# Designing a minibinder against BetI

The surface covered by the binder lay near the N-terminus of BetI, a helix-turn-helix transcriptional regulator from Actinomycetota, and combined short helices with their connecting loops. The binder was a 64-residue miniprotein. All structures and outcomes here were computed rather than measured, so real binding may differ.

Target sequence: MTPRDRILQAALRLIGEQGLGAVTNRAVARAAGVSLGSLTYHFPSQTDLLREALQTFVDAEIDRITARVARLAEAGIDPAQAADEVEKAIVEFAYGPEQIANLELHLHAARDPGVRDASVRSVAAYDRLATSILTAMEIPDPERHAPAVVAMLYGLAVRRLATGDTSATGTADAFRLLLHGAVERP

Starting binder sequence: LPKPRRSDDGDDFIWSAEDFAAMTLEELRALANYWDGDAFDESSPLFNPDTDTDEELALYRRLQ

Predicted starting complex, target first:
Amino acid sequence: MTPRDRILQAALRLIGEQGLGAVTNRAVARAAGVSLGSLTYHFPSQTDLLREALQTFVDAEIDRITARVARLAEAGIDPAQAADEVEKAIVEFAYGPEQIANLELHLHAARDPGVRDASVRSVAAYDRLATSILTAMEIPDPERHAPAVVAMLYGLAVRRLATGDTSATGTADAFRLLLHGAVERP
Amino acid sequence: LPKPRRSDDGDDFIWSAEDFAAMTLEELRALANYWDGDAFDESSPLFNPDTDTDEELALYRRLQ
Repeated sequence: MTPRDRILQAALRLIGEQGLGAVTNRAVARAAGVSLGSLTYHFPSQTDLLREALQTFVDAEIDRITARVARLAEAGIDPAQAADEVEKAIVEFAYGPEQIANLELHLHAARDPGVRDASVRSVAAYDRLATSILTAMEIPDPERHAPAVVAMLYGLAVRRLATGDTSATGTADAFRLLLHGAVERP
Repeated sequence: LPKPRRSDDGDDFIWSAEDFAAMTLEELRALANYWDGDAFDESSPLFNPDTDTDEELALYRRLQ
């Protein structure tokens, strides 16, 4: 793992464990096992560090979900069962400090324009992933509905993380309810 | 912020004592603020020889 990658992973973990306001660049460098010079070289401002931490988390999450979806498609699992499987994967892996850090960084972007650009790209990336999944499920007008799917999954993640709930309760049902509405015609 | 230099044998980047000696007070304060945020406080001990690196100690000695 490169020094840059170690710094980003340490930042995500510390933010999730201690909250953004308690994390210093010194603490990140020590947790990453790098010099302060190396931290300064790679991330000349804390805004740079936070922006890249957000981006690296999102890229990894998109890759993980994409790989899971590809495996389900190869196994021939139908779209209704795919919702259950995606929920299970997200719930099983979405309770670490890095997940908390991701949510906190997205809220922080409201206060820091330099991080906001990464948050905008993050939302667009999740919307594109949701659009591709909805398209594969033959949901009509998938690009129109993707933001609601992403918003629902974010809200359910907040509920799980804030209560310490590691169960899959309600996520697949909420997904199906939303999809049922999407296929309904006036 | 002042740029560190690459170490002779690695991917590490550092400032030497000479680098800190050549910096202005403004540059030194910018680095301290970058490292600790608003936590740089002359009334609080920033020097800890048990946990601070040589790099940290060199910077903070310049700031007193």

On one side of the target patch, Arg26 and Arg30 offered positive charge. Nearby ran a stretch of mostly small residues from Ser35 to Thr40, followed by Tyr41 and a loop from Phe43 to Ser45. Each variant was made from the best design so far and compared with it.

## 1. Pro2 to Tyr, Asp36 to Asn, Glu56 to Trp

With these substitutions, the predicted interface was far worse than that of the starting design, and the binder could not be placed reliably. Pro2 had only grazed target Thr40, but Asp36 had formed a salt bridge with target Arg26, and Glu56 with Arg26 and Arg30. Removing both negative charges may have hurt, although no substitution was isolated.

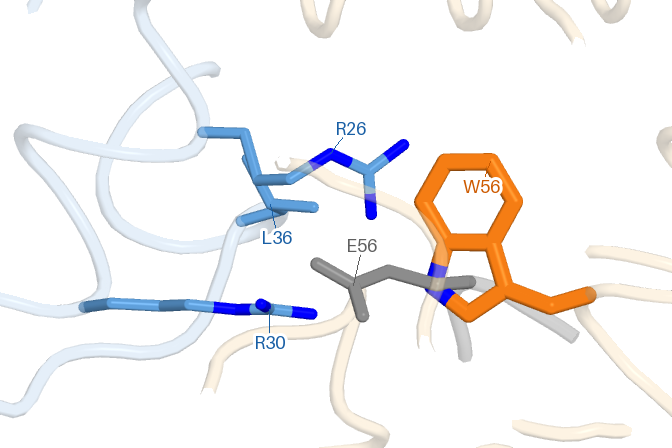
Glu56 to Trp, laid onto the earlier pose near Arg26, Arg30 and Leu36, with the old side chain gray, the new one orange and target residues blue. Only one of the repeated predictions is pictured each time, with dashes for its possible hydrogen bonds; the text counts only contacts that most of the models share.

## 2. Leu1 to Pro

Predicted recognition of the target was about equal to that of the starting design. Leu1 had brushed target Thr40 and Pro44, whereas proline rested against Thr40. Binder Tyr34 also lost its hydrogen bond to the backbone of target Leu39. The substitution was not kept.

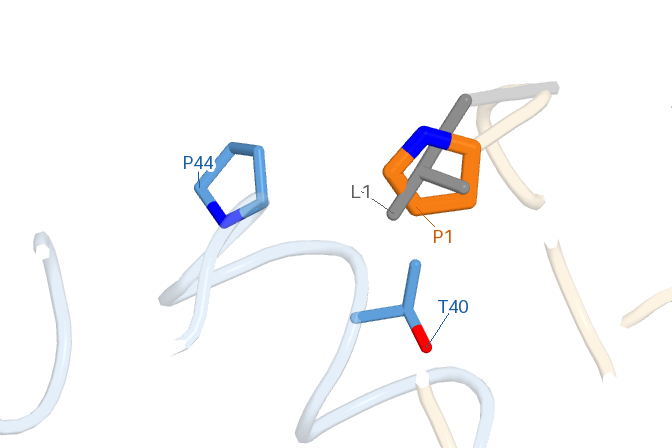
Leu1 to Pro, with target Thr40 and Pro44.

## 3. Glu56 to Arg, Tyr60 to Met

This binder was predicted to be about as tight as the starting design, which stayed in place. Glu56's salt bridges and Tyr60's hydrogen bond to target Arg26 disappeared, and neither replacement made a lasting contact. Binder Phe13, Tyr34 and Asp52 also lost polar contacts, while the backbone of binder Arg62 gained a hydrogen bond to Arg26. The contacts did not explain this tolerance, but the original side chains at 56 and 60 were evidently dispensable here.

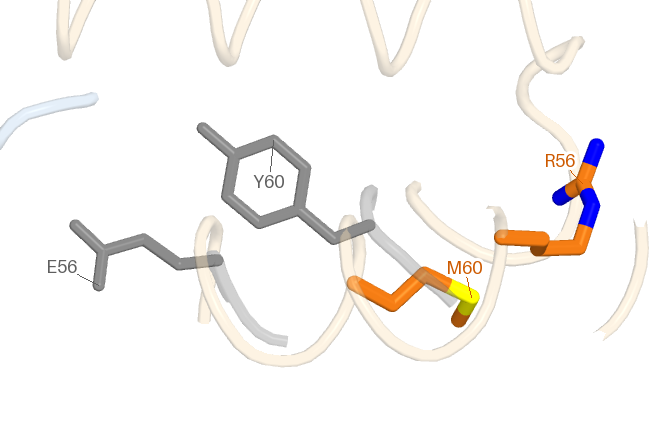
Glu56 to Arg and Tyr60 to Met, with the old binder laid onto the new pose and no target residue close enough to draw.

## 4. Phe13 to Asp, Asp36 to Gly

These substitutions made the binder far inferior in predicted binding, with no dependable pose. Phe13 had hydrogen-bonded through its backbone to target Ser35 and Ser38 while its ring lay against Tyr41. Aspartate could not supply that ring, and glycine removed the charge facing Arg26. Either loss could have contributed.

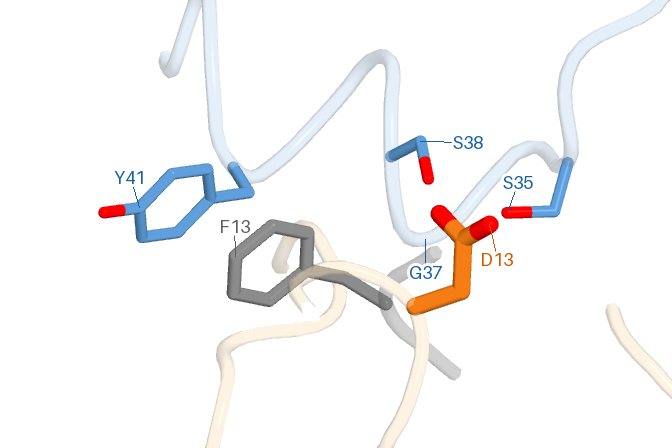
Phe13 to Asp, laid onto the earlier pose beside target Ser35, Gly37, Ser38 and Tyr41.

## 5. Leu31 to Ala, Thr51 to Gly, Tyr60 to Ala

The takeaway was that predicted binding deteriorated sharply, and the pose became uncertain. Leu31, in the binder's second helix, had lightly touched target Thr40. Thr51 had hydrogen-bonded through its backbone to Arg30, and Tyr60 through its side chain to Arg26. Shrinking all three may have loosened the binder's own structure as well as its interface.

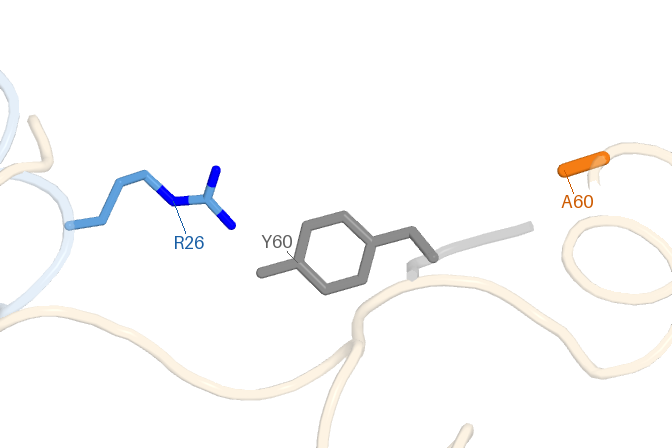
Tyr60 to Ala, laid onto the earlier pose near target Arg26.

## 6. Leu31 to Glu

The modelled interface was far worse, and no convincing complex emerged. Leu31's slight contact with target Thr40 hardly accounted for this. The leucine may have supported the binder's fold through hydrophobic packing, a role that neither glutamate nor the earlier alanine would fill well.

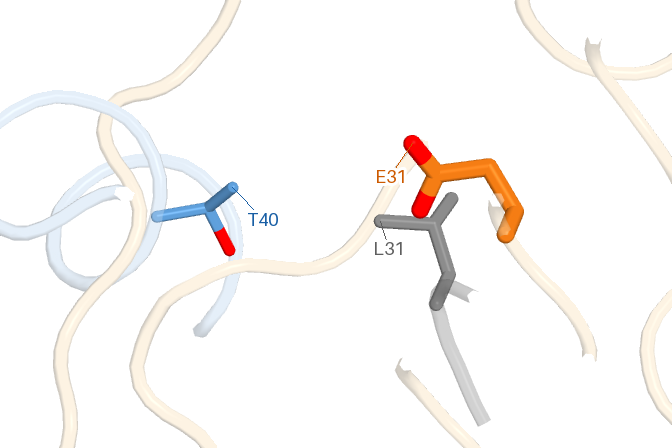
Leu31 to Glu, laid onto the earlier pose near target Thr40.

## 7. Asp12 to Ser, Tyr34 to Trp, Glu56 to Arg

Predicted recognition was far poorer than in the starting design, with no trustworthy placement. Asp12 had hydrogen-bonded to target Ser35 and Ser38. Tyr34 had nestled among target Asn25, Leu39, Thr40, Pro44 and Ser45, hydrogen-bonding to the backbone of Leu39 and Phe43. Tryptophan is larger and lacks the hydroxyl, so it may have fitted poorly. Arg56 had been tolerated in variant 3, which cast more suspicion on the other substitutions without separating them.

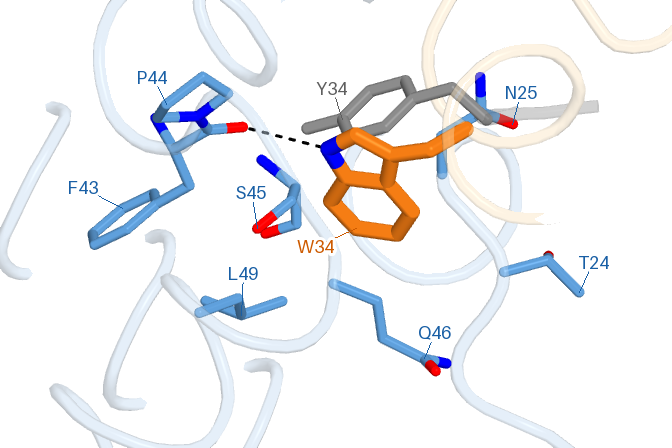
Tyr34 to Trp, with target Thr24, Asn25, Phe43, Pro44, Ser45, Gln46 and Leu49.

## 8. Asp12 to Glu, Phe13 to Tyr

This binder was predicted to be tighter and became the best design so far. Tyr13 kept the backbone hydrogen bonds and ring packing of phenylalanine, and added packing against target Ser38 and a hydrogen bond to Tyr41. Glu12 only skimmed the serines that aspartate had bonded to, and binder Tyr34 lost its bond to target Leu39. The new hydroxyl was a plausible source of the gain, but both substitutions came together and both were carried forward.

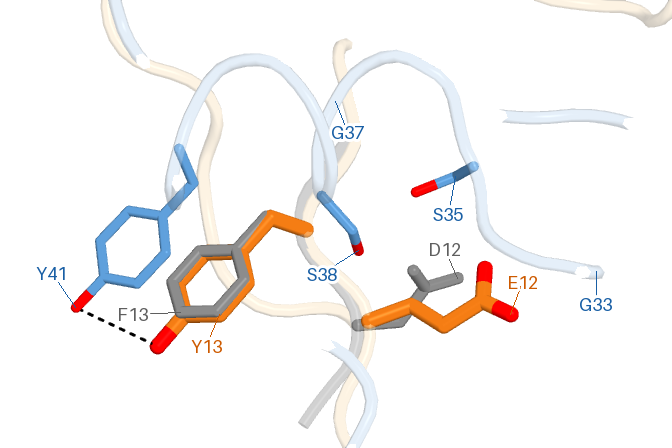
Phe13 to Tyr and Asp12 to Glu, with target Gly33, Ser35, Gly37, Ser38 and Tyr41.

## 9. Pro4 to Leu, Tyr13 to Asp, Asp36 to Gly

In predicted binding, this variant was far inferior to variant 8, and its pose was unresolved. Pro4 had rested on target Gly37 and Tyr41, so changing it along with Tyr13 disturbed both partners of Tyr41. The substitutions at 13 and 36 repeated those of variant 4, and the blame again could not be divided.

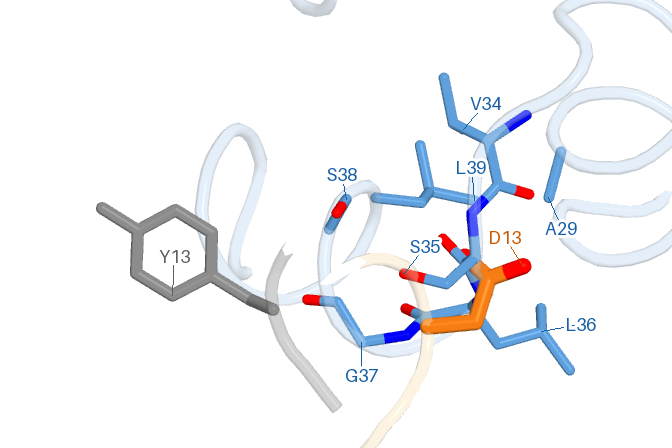
Tyr13 to Asp, laid onto the earlier pose near target Ala29, Val34 and Ser35 through Leu39.

## 10. Pro4 to Leu

Here the takeaway was a steep fall in predicted binding, with no reliable pose. This substitution alone could therefore have accounted for variant 9. Proline's compact ring probably suited the surface at target Gly37 and Tyr41 and stiffened the binder's loop, whereas leucine is bulkier and more flexible.

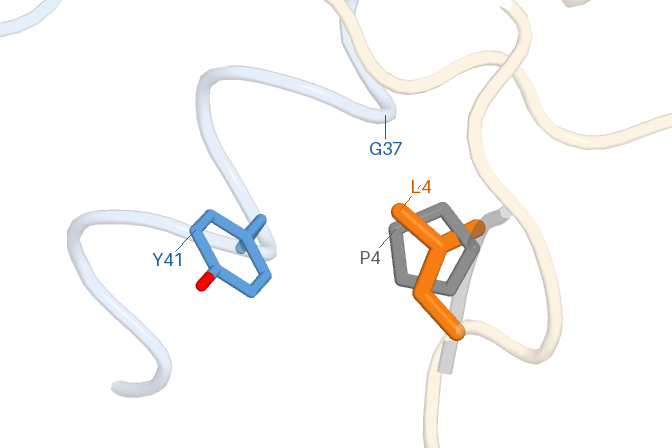
Pro4 to Leu, with target Gly37 and Tyr41.

## 11. Glu12 to Ile, Glu56 to Ala, Tyr60 to Arg

The computed interface was far worse than that of variant 8, and the binder found no clear placement. Glu12 had sat at the edge of target Ser35 and Ser38. Glu56 had paired with both target arginines and leaned on Leu36, while Tyr60 had bonded to and packed against Arg26. Losing acids and adding an arginine may have suited this positive surface poorly, though variant 3 had tolerated a similar shift at 56 and 60.

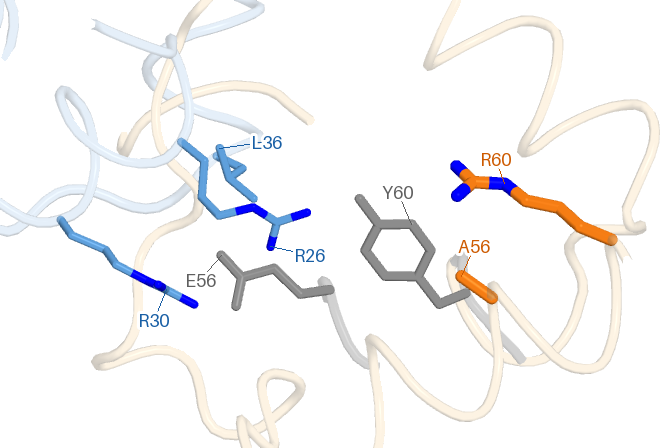
Glu56 to Ala and Tyr60 to Arg, laid onto the earlier pose near target Arg26, Arg30 and Leu36.

## 12. Glu12 to Arg

Predicted recognition was far poorer, and the pose was again uncertain. Glu12's faint contacts with target Ser35 and Ser38 did not explain so large an effect. Those serines lay near the start of a helix, where negative charge is generally welcome. A preference for an acid would also fit the serine and isoleucine variants, although those carried other substitutions.

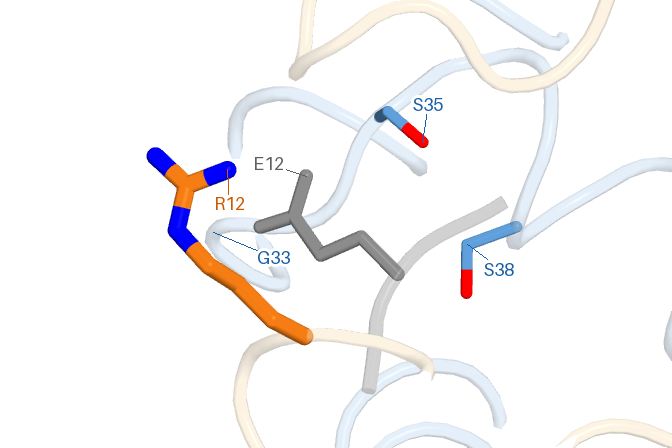
Glu12 to Arg, with target Gly33, Ser35 and Ser38.

## 13. Asp52 to Ser

This binder was expected to be about as tight as variant 8 and was not kept. Asp52, in a binder loop, had formed a salt bridge with target Arg30, and serine made no persistent contact. The bridge apparently added little, perhaps because exposed charges are already well solvated by water.

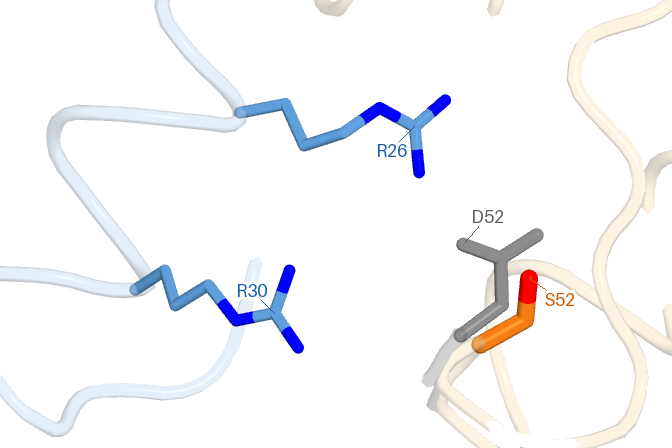
Asp52 to Ser, with target Arg26 and Arg30.

## 14. Asp52 to Met

Methionine made the binder far superior in predicted binding, and this became the best design so far. It gave up the salt bridge and only grazed target Arg26 and Arg30. Elsewhere, binder Tyr34 gained a hydrogen bond to the backbone of target Ser45 and packing against Gln46. Binder Asp36 gained packing against Thr24 but lost its bridge to Arg26, and Leu1 stopped packing against Pro44. Since serine had changed little, removing the charge was not enough. Methionine may instead have adjusted the loop and how the whole binder sat.

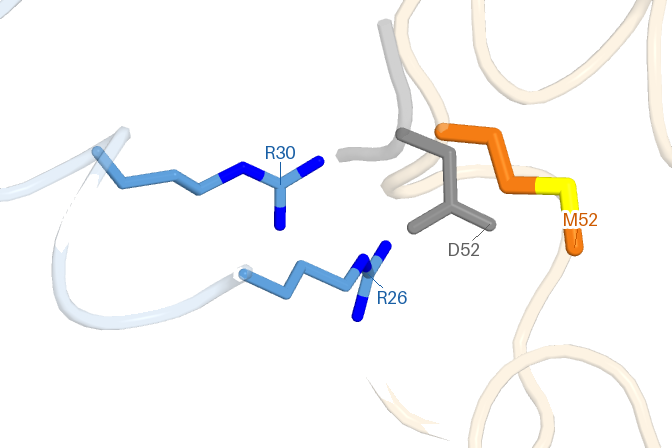
Asp52 to Met, with target Arg26 and Arg30.

## 15. Glu55 to Leu

The takeaway was that predicted binding deteriorated greatly relative to variant 14. Glu55, in the binder's third helix, had hydrogen-bonded to the backbone of target Leu36 and Gly37. Leucine could not do so and made no stable contact. Binder Tyr34 also lost its new contacts with Ser45 and Gln46. Fresh contacts from binder Tyr13 to Gly37 and Thr51 to Arg26 did not compensate, suggesting that the carboxylate had been an anchor.

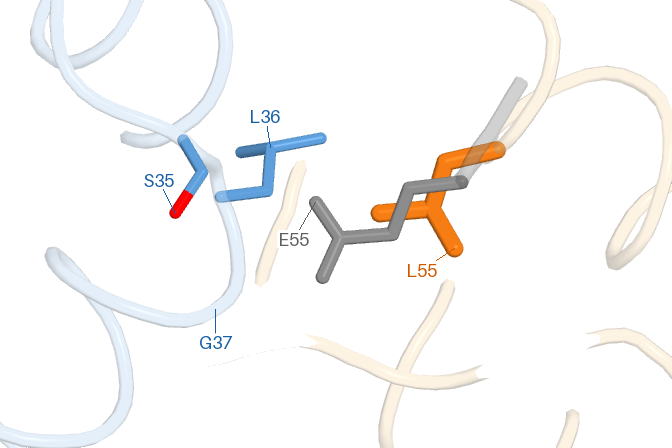
Glu55 to Leu, with target Ser35, Leu36 and Gly37.

## 16. Ile14 to Val, Trp15 to Tyr, Thr51 to Asp

The predicted interface was better than that of variant 14, and all three substitutions were kept. Val14, like isoleucine, just brushed target Ser35 and Gly37, and Tyr15 preserved tryptophan's packing on Gly37 and Thr40. Thr51 had hydrogen-bonded to Arg26 and Arg30, whereas Asp51 made both backbone hydrogen bonds and salt bridges with them. Binder Glu12 also gained a hydrogen bond to Ser35. The added charge pairing was a plausible cause, but it was not tested alone.

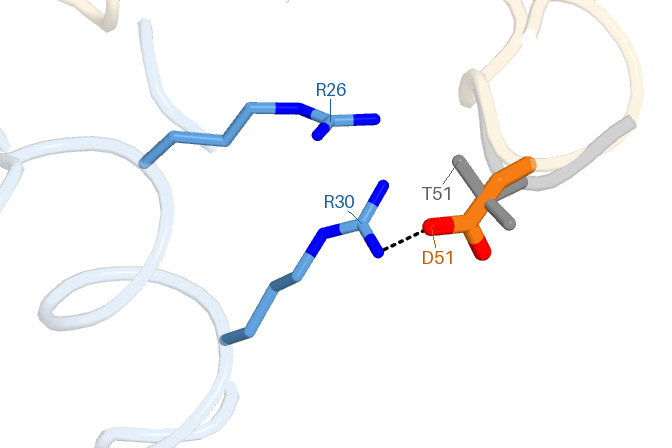
Thr51 to Asp, with target Arg26 and Arg30.

## What the predictions favored

Variant 16 was the best design overall, with a confidently modelled interface and far better predicted binding than the start. It carried Glu12, Tyr13, Val14, Tyr15, Asp51 and Met52.

Final binder sequence: LPKPRRSDDGDEYVYSAEDFAAMTLEELRALANYWDGDAFDESSPLFNPDDMTDEELALYRRLQ

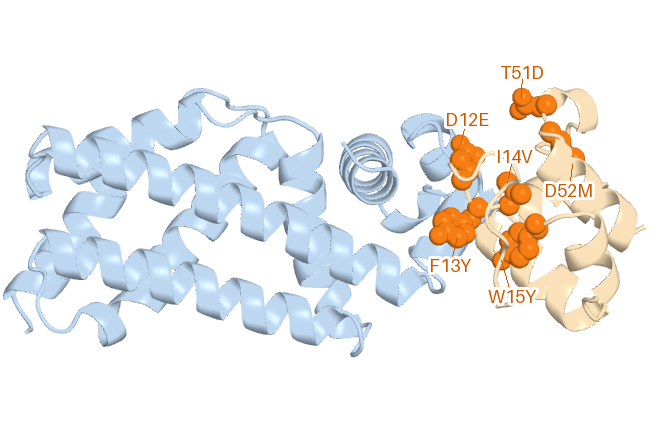
The final complex, with the target pale blue, the binder pale orange and side chains that differ from the start as orange spheres.

Along the target's Ser35 to Tyr41 stretch, the predictions favored binder Pro4, an acid at 12, aromatic rings at 13 and 15, and Glu55 reaching the target backbone. Binder Tyr34 spanned target Asn25 and the loop around Pro44, while the backbone of Trp35, which was never varied, bonded to Asn25 and Arg26.

Facing target Arg26 and Arg30, the best design placed acids at 51 and 56, although Glu56 had been replaceable in one variant. At 52, methionine was favored over aspartate or serine despite its slight contact.

The clearest things to avoid, each far worse in the predictions on its own, were leucine at binder position 4 or 55, arginine at 12 and glutamate at 31. Aspartate at 13, tryptophan at 34 and loss of Asp36 also warranted caution, but appeared only in combinations.